Interviewer: How does an antibody grip a helical surface where leucines and alanines lie among charged side chains? It has to cover the nonpolar groups while accommodating the charges. Here the surface belongs to a DUF6883 domain-containing protein from Cyanophyceae.

The target: MKLKEIVSDLFIDPRKLAEYALNSDNPAGSDKAIIFQRRLGFDRENYELLLAQISAKTLDAEAILGLNDKHGQRYTVDLEIVGTQGQQEIVRTGWIVEPGSNVARLVTLFVRR

The starting antibody Fv: VH: QVQLQESGPGLVKPSETLSLTCTVSGFSLTDYDNHWVRQAPGKGLEWLGVIRLKGTTTYNTPFTSRLTISVDTSKNQFSLKLSSVTAADTAVYYCARSDVLVFGHWGQGTLVTVSS VL: EIVLTQSPDFQSVTPKEKVTITCRASQSVESQLHWYQQKPDQSPKLLIKHASTLMSGIPSRFSGSGSGTDFTLTINSLEAEDAATYYCQQSLQSPLTFGQGTKLEIK

Modelled complex:
Amino acid sequence: MKLKEIVSDLFIDPRKLAEYALNSDNPAGSDKAIIFQRRLGFDRENYELLLAQISAKTLDAEAILGLNDKHGQRYTVDLEIVGTQGQQEIVRTGWIVEPGSNVARLVTLFVRR
Amino acid sequence: QVQLQESGPGLVKPSETLSLTCTVSGFSLTDYDNHWVRQAPGKGLEWLGVIRLKGTTTYNTPFTSRLTISVDTSKNQFSLKLSSVTAADTAVYYCARSDVLVFGHWGQGTLVTVSS
Amino acid sequence: EIVLTQSPDFQSVTPKEKVTITCRASQSVESQLHWYQQKPDQSPKLLIKHASTLMSGIPSRFSGSGSGTDFTLTINSLEAEDAATYYCQQSLQSPLTFGQGTKLEIK
């Protein structure tokens, strides 16, 4: 089932991506950020190129059903992402749809092996 | 309601610095990437550069030595300075907000003429 | 840098006709291609993002298709108000680039 059959729109907070997921100086997420830079060339200075691909591809991609709790229904979406030098990797993205919402909010992402 | 408005002198002498300001409303400059795009008379659109949430910039290659984009968040403004201008820099200059590198919101544009 | 080449540069069209405009990228931009309309003395207006997603408020006679290097903007039943210059733009790589434009005029 494609994510667009479940939601009509995506929400991606660019501050969350730039400050935490791609910030290698942040101890809480530094391993993921190092891998994004090393494997795909993304960092805080070019994060918009990564966001652009996620924004363009996610609604048409297959959504894997995840946990459902009082905060909402979760979905996993794997995306083929092109790096700054043409590298190709799978990026696993995690989304939550709050109760009654038609918008999926990005909550996690990392390069899948 | 999202709005962007360019302002600045419409006439600049050759070799001087072109300076423009974009005043925004309806959104915070710390929430979106903001760009300058120009259009020479009768020609197409040319991307000049971007200023990001944290104030970092990327400029199109021909402009890296002449272009500065800066932001003043307290005034809801971001600015363009293009040094050492020639007649080739005569254009309508647009400021624009991107939603992840897609330009959904544009200023109305301001014509800058480089002439003695 | 990714060069976008539009065809045709200029087309004179009759209302109610189907119009197609193409954009060819010098290398794959996947679906990171967007279409803008610009009327005389106006700023560009986003029509279609990500090759085929029609923006809110844009008439359904506009559609986009393609991926990789070859993209098409279609106006299924041209109206007089569609006389404008149309630009494609890619967002896969920095620097961001636009096509040279396609000008449509009413016969």

Designer: Every structure and binding outcome here comes from a computer prediction, with no experimental measurement behind it. Numbering is sequential along each chain. Binder residues carry VH or VL, and residues without a chain label belong to the target. Each step is compared with the incumbent, the best design so far.

Interviewer: We begin with VL S94->D in CDR-L3, where serine only grazes L49. What happens?

Designer: Predicted affinity falls sharply, and no reliable bound arrangement emerges. The added carboxylate may be repelled by nearby E48. The starting design stays.

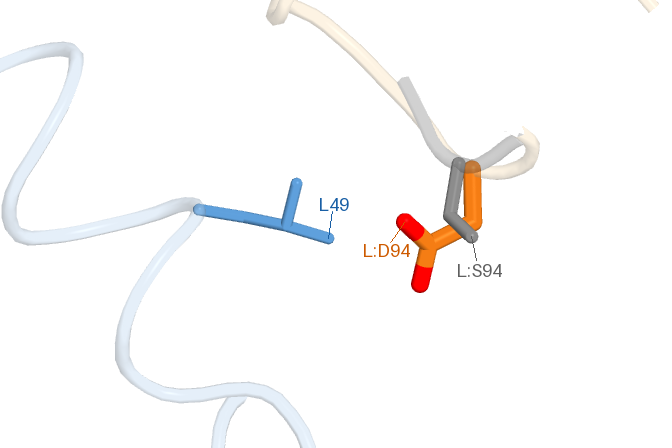
VL S94->D beside L49, with the old side chain gray, the new one orange and target residues blue. Here and below, any dashes link polar atoms that lie close in one sampled model; the text goes by what most predictions agree on, which may be fewer bonds.

Interviewer: What about VH V100->Y with VH L101->Y? In CDR-H3, the valine rests on L51 and A52, the leucine on E48 and L49.

Designer: The pair is predicted to impair binding severely and is dropped. The antibody cannot be placed with confidence. Two large rings probably crowd the helix, though either could be responsible.

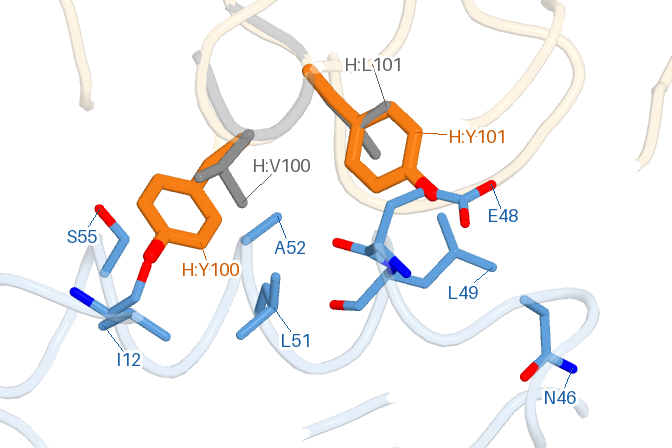
VH V100->Y and VH L101->Y laid onto the earlier pose, near E48, L49, L51 and A52.

Interviewer: Take VH D33->H with VH L53->P. The CDR-H1 aspartate hydrogen-bonds to Y47 near the like-charged E48, and the CDR-H2 leucine contacts P14, R15 and Y47.

Designer: This is expected to be a much weaker binder, so the incumbent holds. No dependable complex is predicted. Losing the hydrogen bond or constraining the loop with proline might outweigh any relief of repulsion.

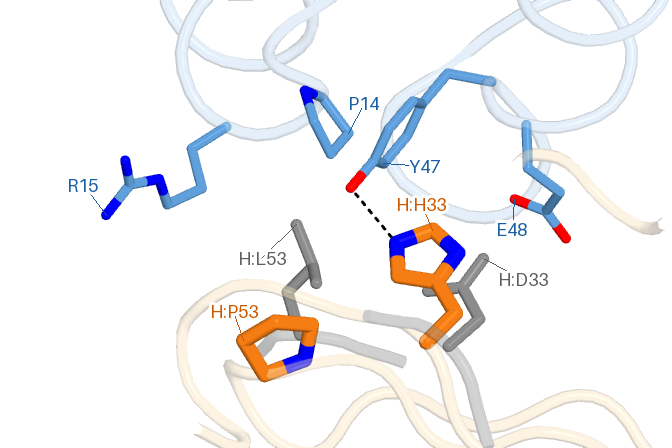
VH D33->H and VH L53->P with P14, R15, Y47 and E48.

Interviewer: And VL Q32->L? This CDR-L1 glutamine lies against A52 and Q53 and hydrogen-bonds to the A52 backbone.

Designer: The modelled interface improves greatly, making this the incumbent. Leucine gives up the hydrogen bond but keeps both neighbours and adds A56. The two alanines apparently favor a nonpolar partner, which also costs less to take out of water.

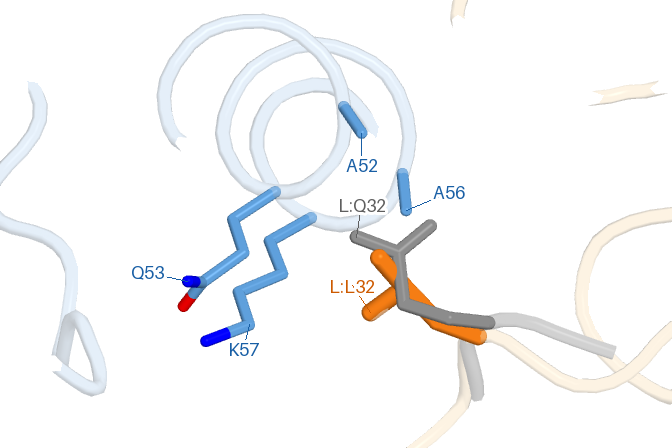
VL Q32->L with A52, Q53, A56 and K57.

Interviewer: How about VH T56->Y with VH V100->I? The CDR-H2 threonine meets E45, and the valine covers L51 and A52.

Designer: Predicted affinity holds about level, and neither is kept. Tyrosine still meets E45 and isoleucine additionally reaches I12, while VH L53 loses P14. Gains and losses may cancel.

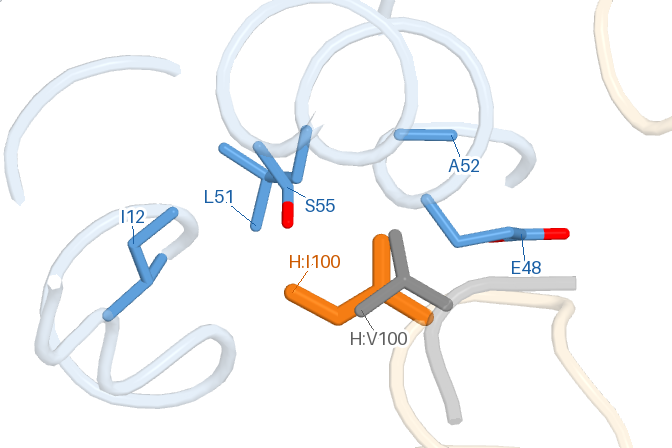
VH V100->I among I12, L51, A52 and S55.

Interviewer: VL E30->L replaces a CDR-L1 glutamate that forms a salt bridge with K57. What follows?

Designer: The modelled interface deteriorates, so glutamate stays. The antibody sits differently, with leucine against I12 and S55, suggesting that the charge pair helps set its orientation.

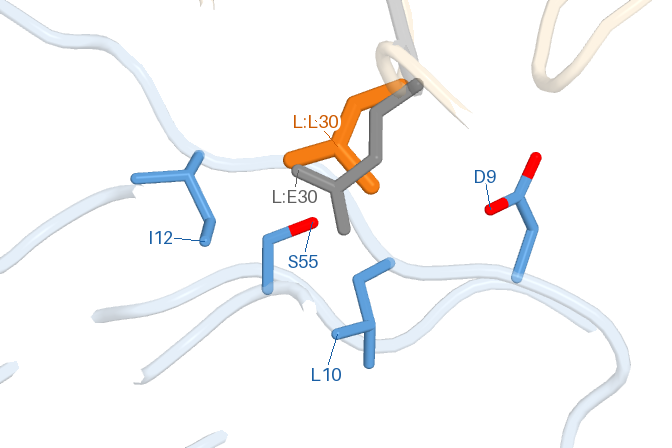
VL E30->L near I12 and S55, with the old binder laid onto the new pose.

Interviewer: What of VL L92->K, where a CDR-L3 leucine leans on Q53?

Designer: Predicted affinity falls steeply, and leucine is retained. There is no trustworthy complex to inspect, but partly burying a charge without a partner is a plausible cost.

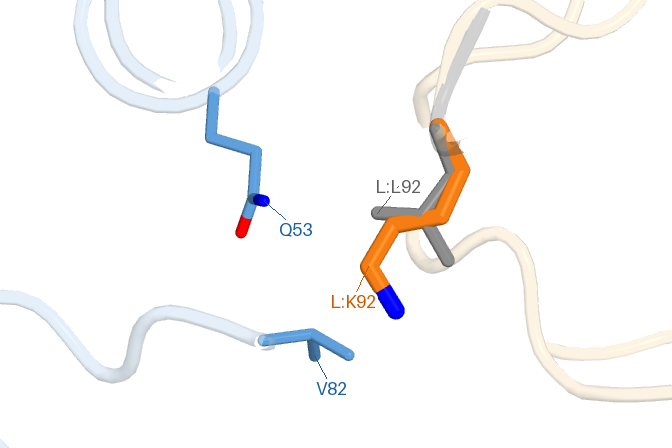
VL L92->K laid onto the earlier pose, beside Q53 and V82.

Interviewer: Consider VH R52->F in CDR-H2. Arginine lies along E45, Y47 and E48, hydrogen-bonding to the E45 backbone and forming a salt bridge with E48.

Designer: That change is predicted to impair binding greatly and is discarded. The antibody's placement becomes uncertain. Phenylalanine offers neither a positive charge nor a hydrogen-bond donor, both probably valuable on this acidic patch.

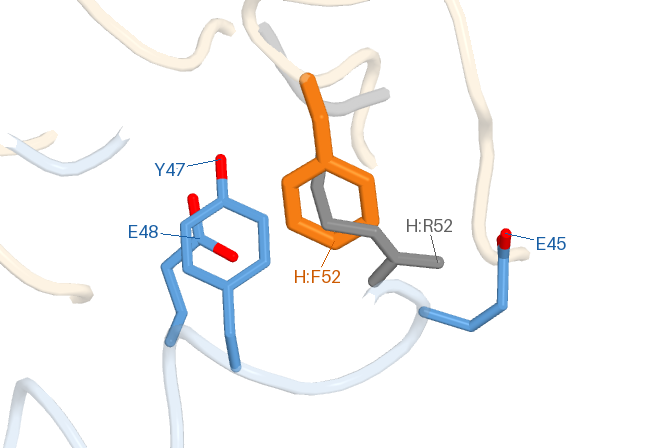
VH R52->F with E45, Y47 and E48.

Interviewer: Suppose VH T56->R comes with VL L92->Y, replacing the threonine on E45 and the leucine on Q53?

Designer: The variant is expected to be a weaker binder, so the incumbent remains. Arginine forms a salt bridge with E45 but also presses against positive R44. Tyrosine merely skims L49 and V82, and VH L53 loses P14 and Y47. Lost packing may outweigh the new bridge, though neither change can be singled out.

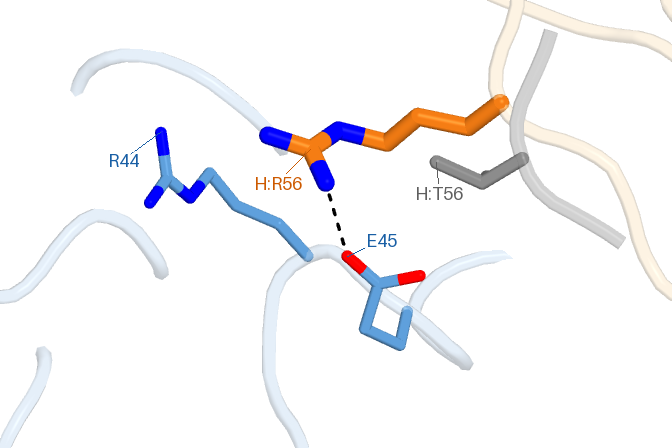
VH T56->R beside R44 and E45.

Interviewer: What does VL H50->F do? This CDR-L2 histidine contacts A56.

Designer: Predicted affinity falls, and histidine stays. Phenylalanine covers S55 and A56 and VH V100 gains S55, but VH L53 loses Y47. Perhaps the ring shifts the fit at the expense of packing elsewhere.

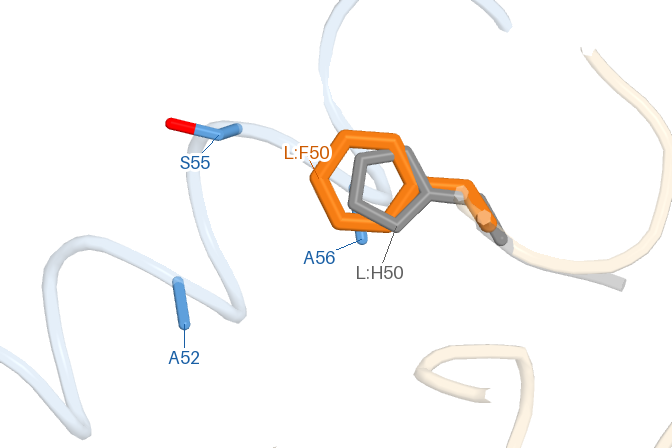
VL H50->F with A52, S55 and A56.

Interviewer: Now VH V100->I is paired with VL S94->Y. Valine sits on L51 and A52, and the incumbent's serine rests against L49.

Designer: The modelled interface improves, and both enter the incumbent. Isoleucine adds I12, while tyrosine lies over E48 and L49 and hydrogen-bonds to E48. Fuller coverage of the helix may explain it, but the credit belongs to the pair.

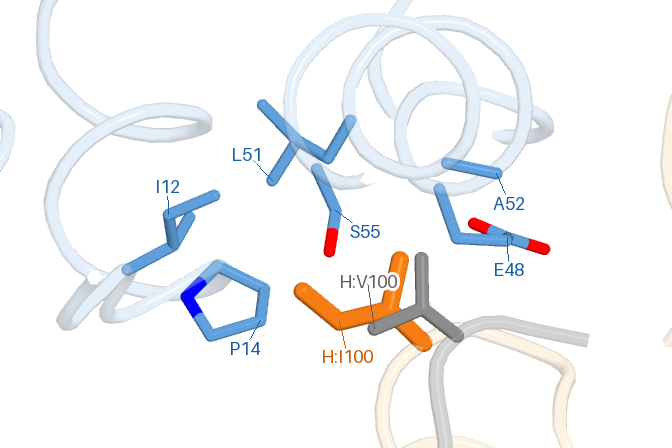
VH V100->I among I12, P14, L51 and A52.

Interviewer: And VH T30->S, at a CDR-H1 threonine just within reach of R15?

Designer: Predicted binding is essentially unchanged, so threonine remains. Serine is equally peripheral, which suggests the methyl group contributes little.

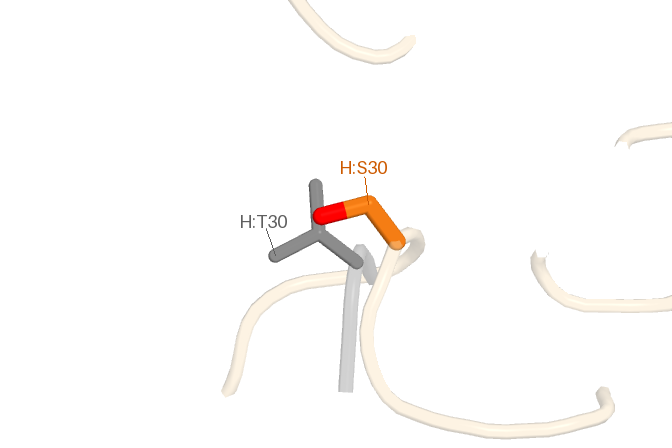
VH T30->S, with no target residue close enough to draw.

Interviewer: VH K54->L replaces a CDR-H2 lysine that pairs with E19 but sits near positive R44. How does it fare?

Designer: Predicted affinity hardly moves, and lysine stays. Leucine settles against A18 and E19. New packing and reduced repulsion may offset the missing salt bridge.

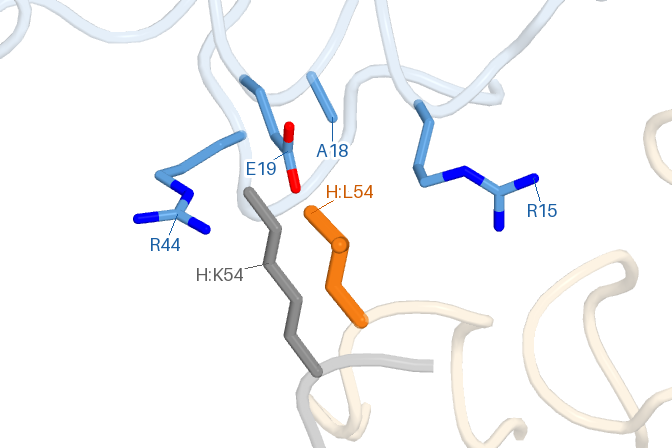
VH K54->L with R15, A18, E19 and R44.

Interviewer: What about VH L101->F with VL S31->L? The leucine covers E48 and L49, while the CDR-L1 serine brushes A56.

Designer: The modelled interface deteriorates markedly, and both are dropped. Each new residue keeps its predecessor's neighbours, but VH T56 loses its packing against E45, as does VL Y94 against E48. The ring may disturb the surrounding fit, although its effect is not isolated.

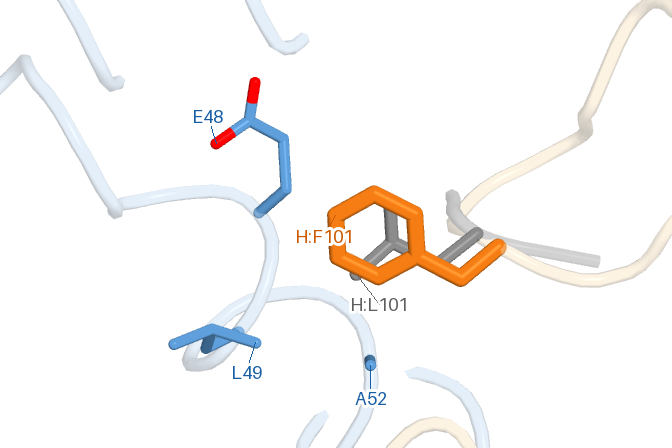
VH L101->F with E48, L49 and A52.

Interviewer: Take VH D31->M in CDR-H1 with VL S31->T. In this incumbent, the aspartate scarcely reaches R15 and the serine scarcely reaches A56.

Designer: Expected binding is about the same, leaving the incumbent in place. Methionine lies against R15, and threonine stays marginal to A56. Both positions seem to be on a tolerant rim.

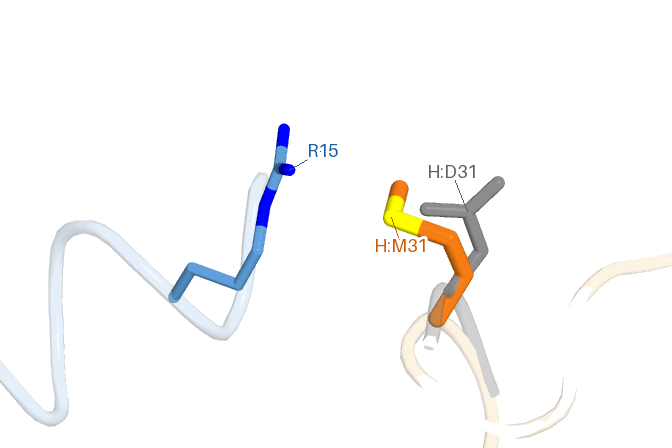
VH D31->M beside R15.

Interviewer: What happens with VL S91->V, where a CDR-L3 serine lightly touches L49 and A52?

Designer: The change is predicted to improve binding and joins the incumbent. Valine itself only grazes L49, but VH L101 now contacts A52. The benefit may be indirect, through support of the neighbouring CDR-H3 loop.

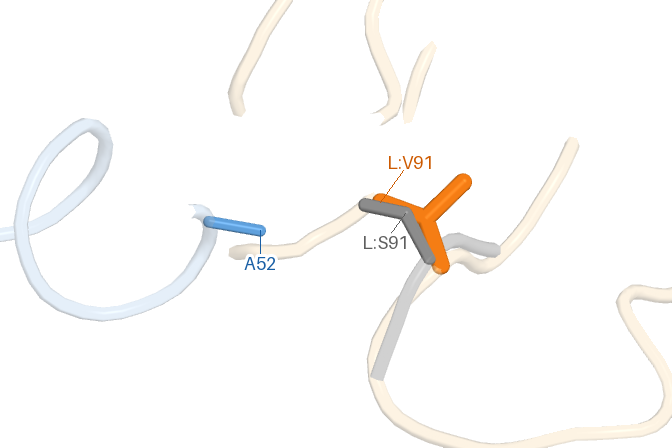
VL S91->V near A52.

Interviewer: And VL Y94->G? The tyrosine covers E48 and L49 and hydrogen-bonds to E48.

Designer: Predicted affinity is much the same, and tyrosine is kept. Glycine has only a glancing contact with L49, while VH K54 is no longer close to R44. That relief might compensate, or the ring may matter less than its contacts suggest.

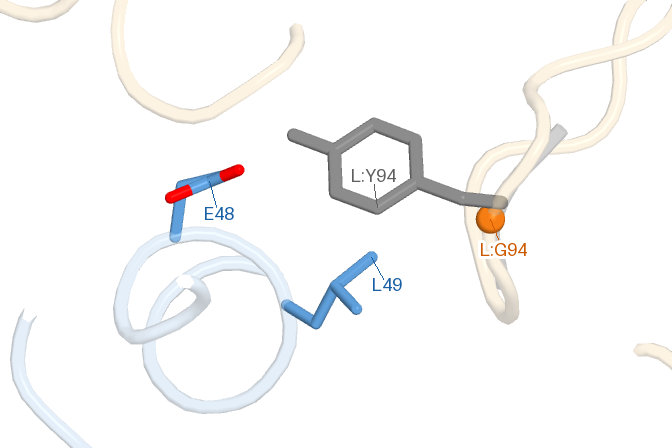
VL Y94->G with E48 and L49.

Interviewer: How about VL Q93->M with VL Y94->F? The glutamine just reaches L49, and the tyrosine has the contacts we just discussed.

Designer: The modelled interface is comparable, so neither is adopted. Methionine skirts L49, V82, G83, T84 and G86. Phenylalanine covers N46, E48 and L49 without the hydrogen bond, and VH K54 gains a salt bridge with E19. Again, that hydrogen bond appears dispensable.

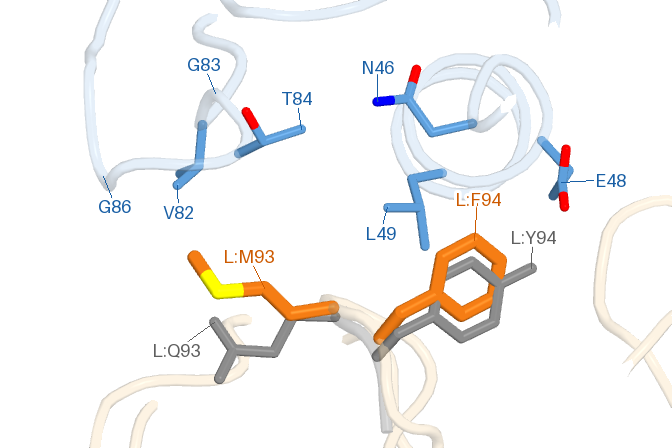
VL Q93->M and VL Y94->F near N46, E48, L49 and V82.

Interviewer: Which design comes out best overall?

Designer: The one carrying VH V100->I, VL Q32->L, VL S91->V and VL S94->Y. It is expected to be a much stronger binder than the start, and its interface is predicted with confidence.

Its sequence: VH: QVQLQESGPGLVKPSETLSLTCTVSGFSLTDYDNHWVRQAPGKGLEWLGVIRLKGTTTYNTPFTSRLTISVDTSKNQFSLKLSSVTAADTAVYYCARSDILVFGHWGQGTLVTVSS VL: EIVLTQSPDFQSVTPKEKVTITCRASQSVESLLHWYQQKPDQSPKLLIKHASTLMSGIPSRFSGSGSGTDFTLTINSLEAEDAATYYCQQVLQYPLTFGQGTKLEIK

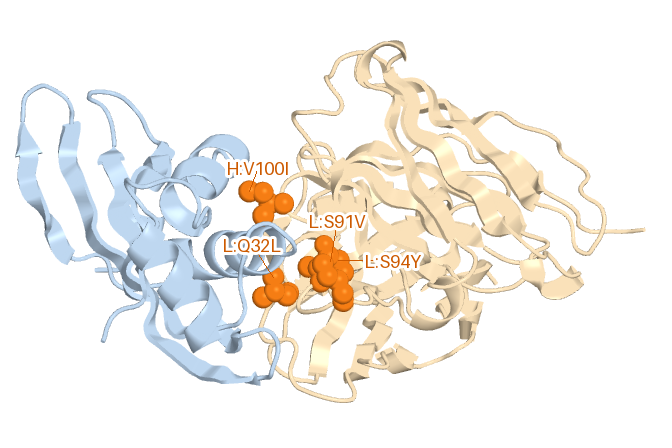
The whole final complex, with the target pale blue, the binder pale orange and side chains that differ from the start as orange spheres.

Interviewer: So what does this target want from a binder?

Designer: The predictions favor branched aliphatic side chains over the helix. The clearest case is VL L32 on A52, Q53 and A56. Alongside it, VH I100 covers I12, P14, L51 and A52, VH L101 covers E48, L49 and A52, and VL L92 meets Q53, with VL V91 probably giving indirect support.

Around that core, they favor complementary charges: VH R52 against E48 and VL E30 against K57. VH positions 30, 31 and 54 tolerate the alternatives tried, and VL position 94 accepts an aromatic ring or glycine.

The predictions argue against aspartate at VL 94, lysine at VL 92, phenylalanine at VL 50, and trading either of those two salt bridges for a hydrophobic side chain. Aromatic rings at VH 100 and VH 101 also look best avoided, though that evidence comes only from paired changes.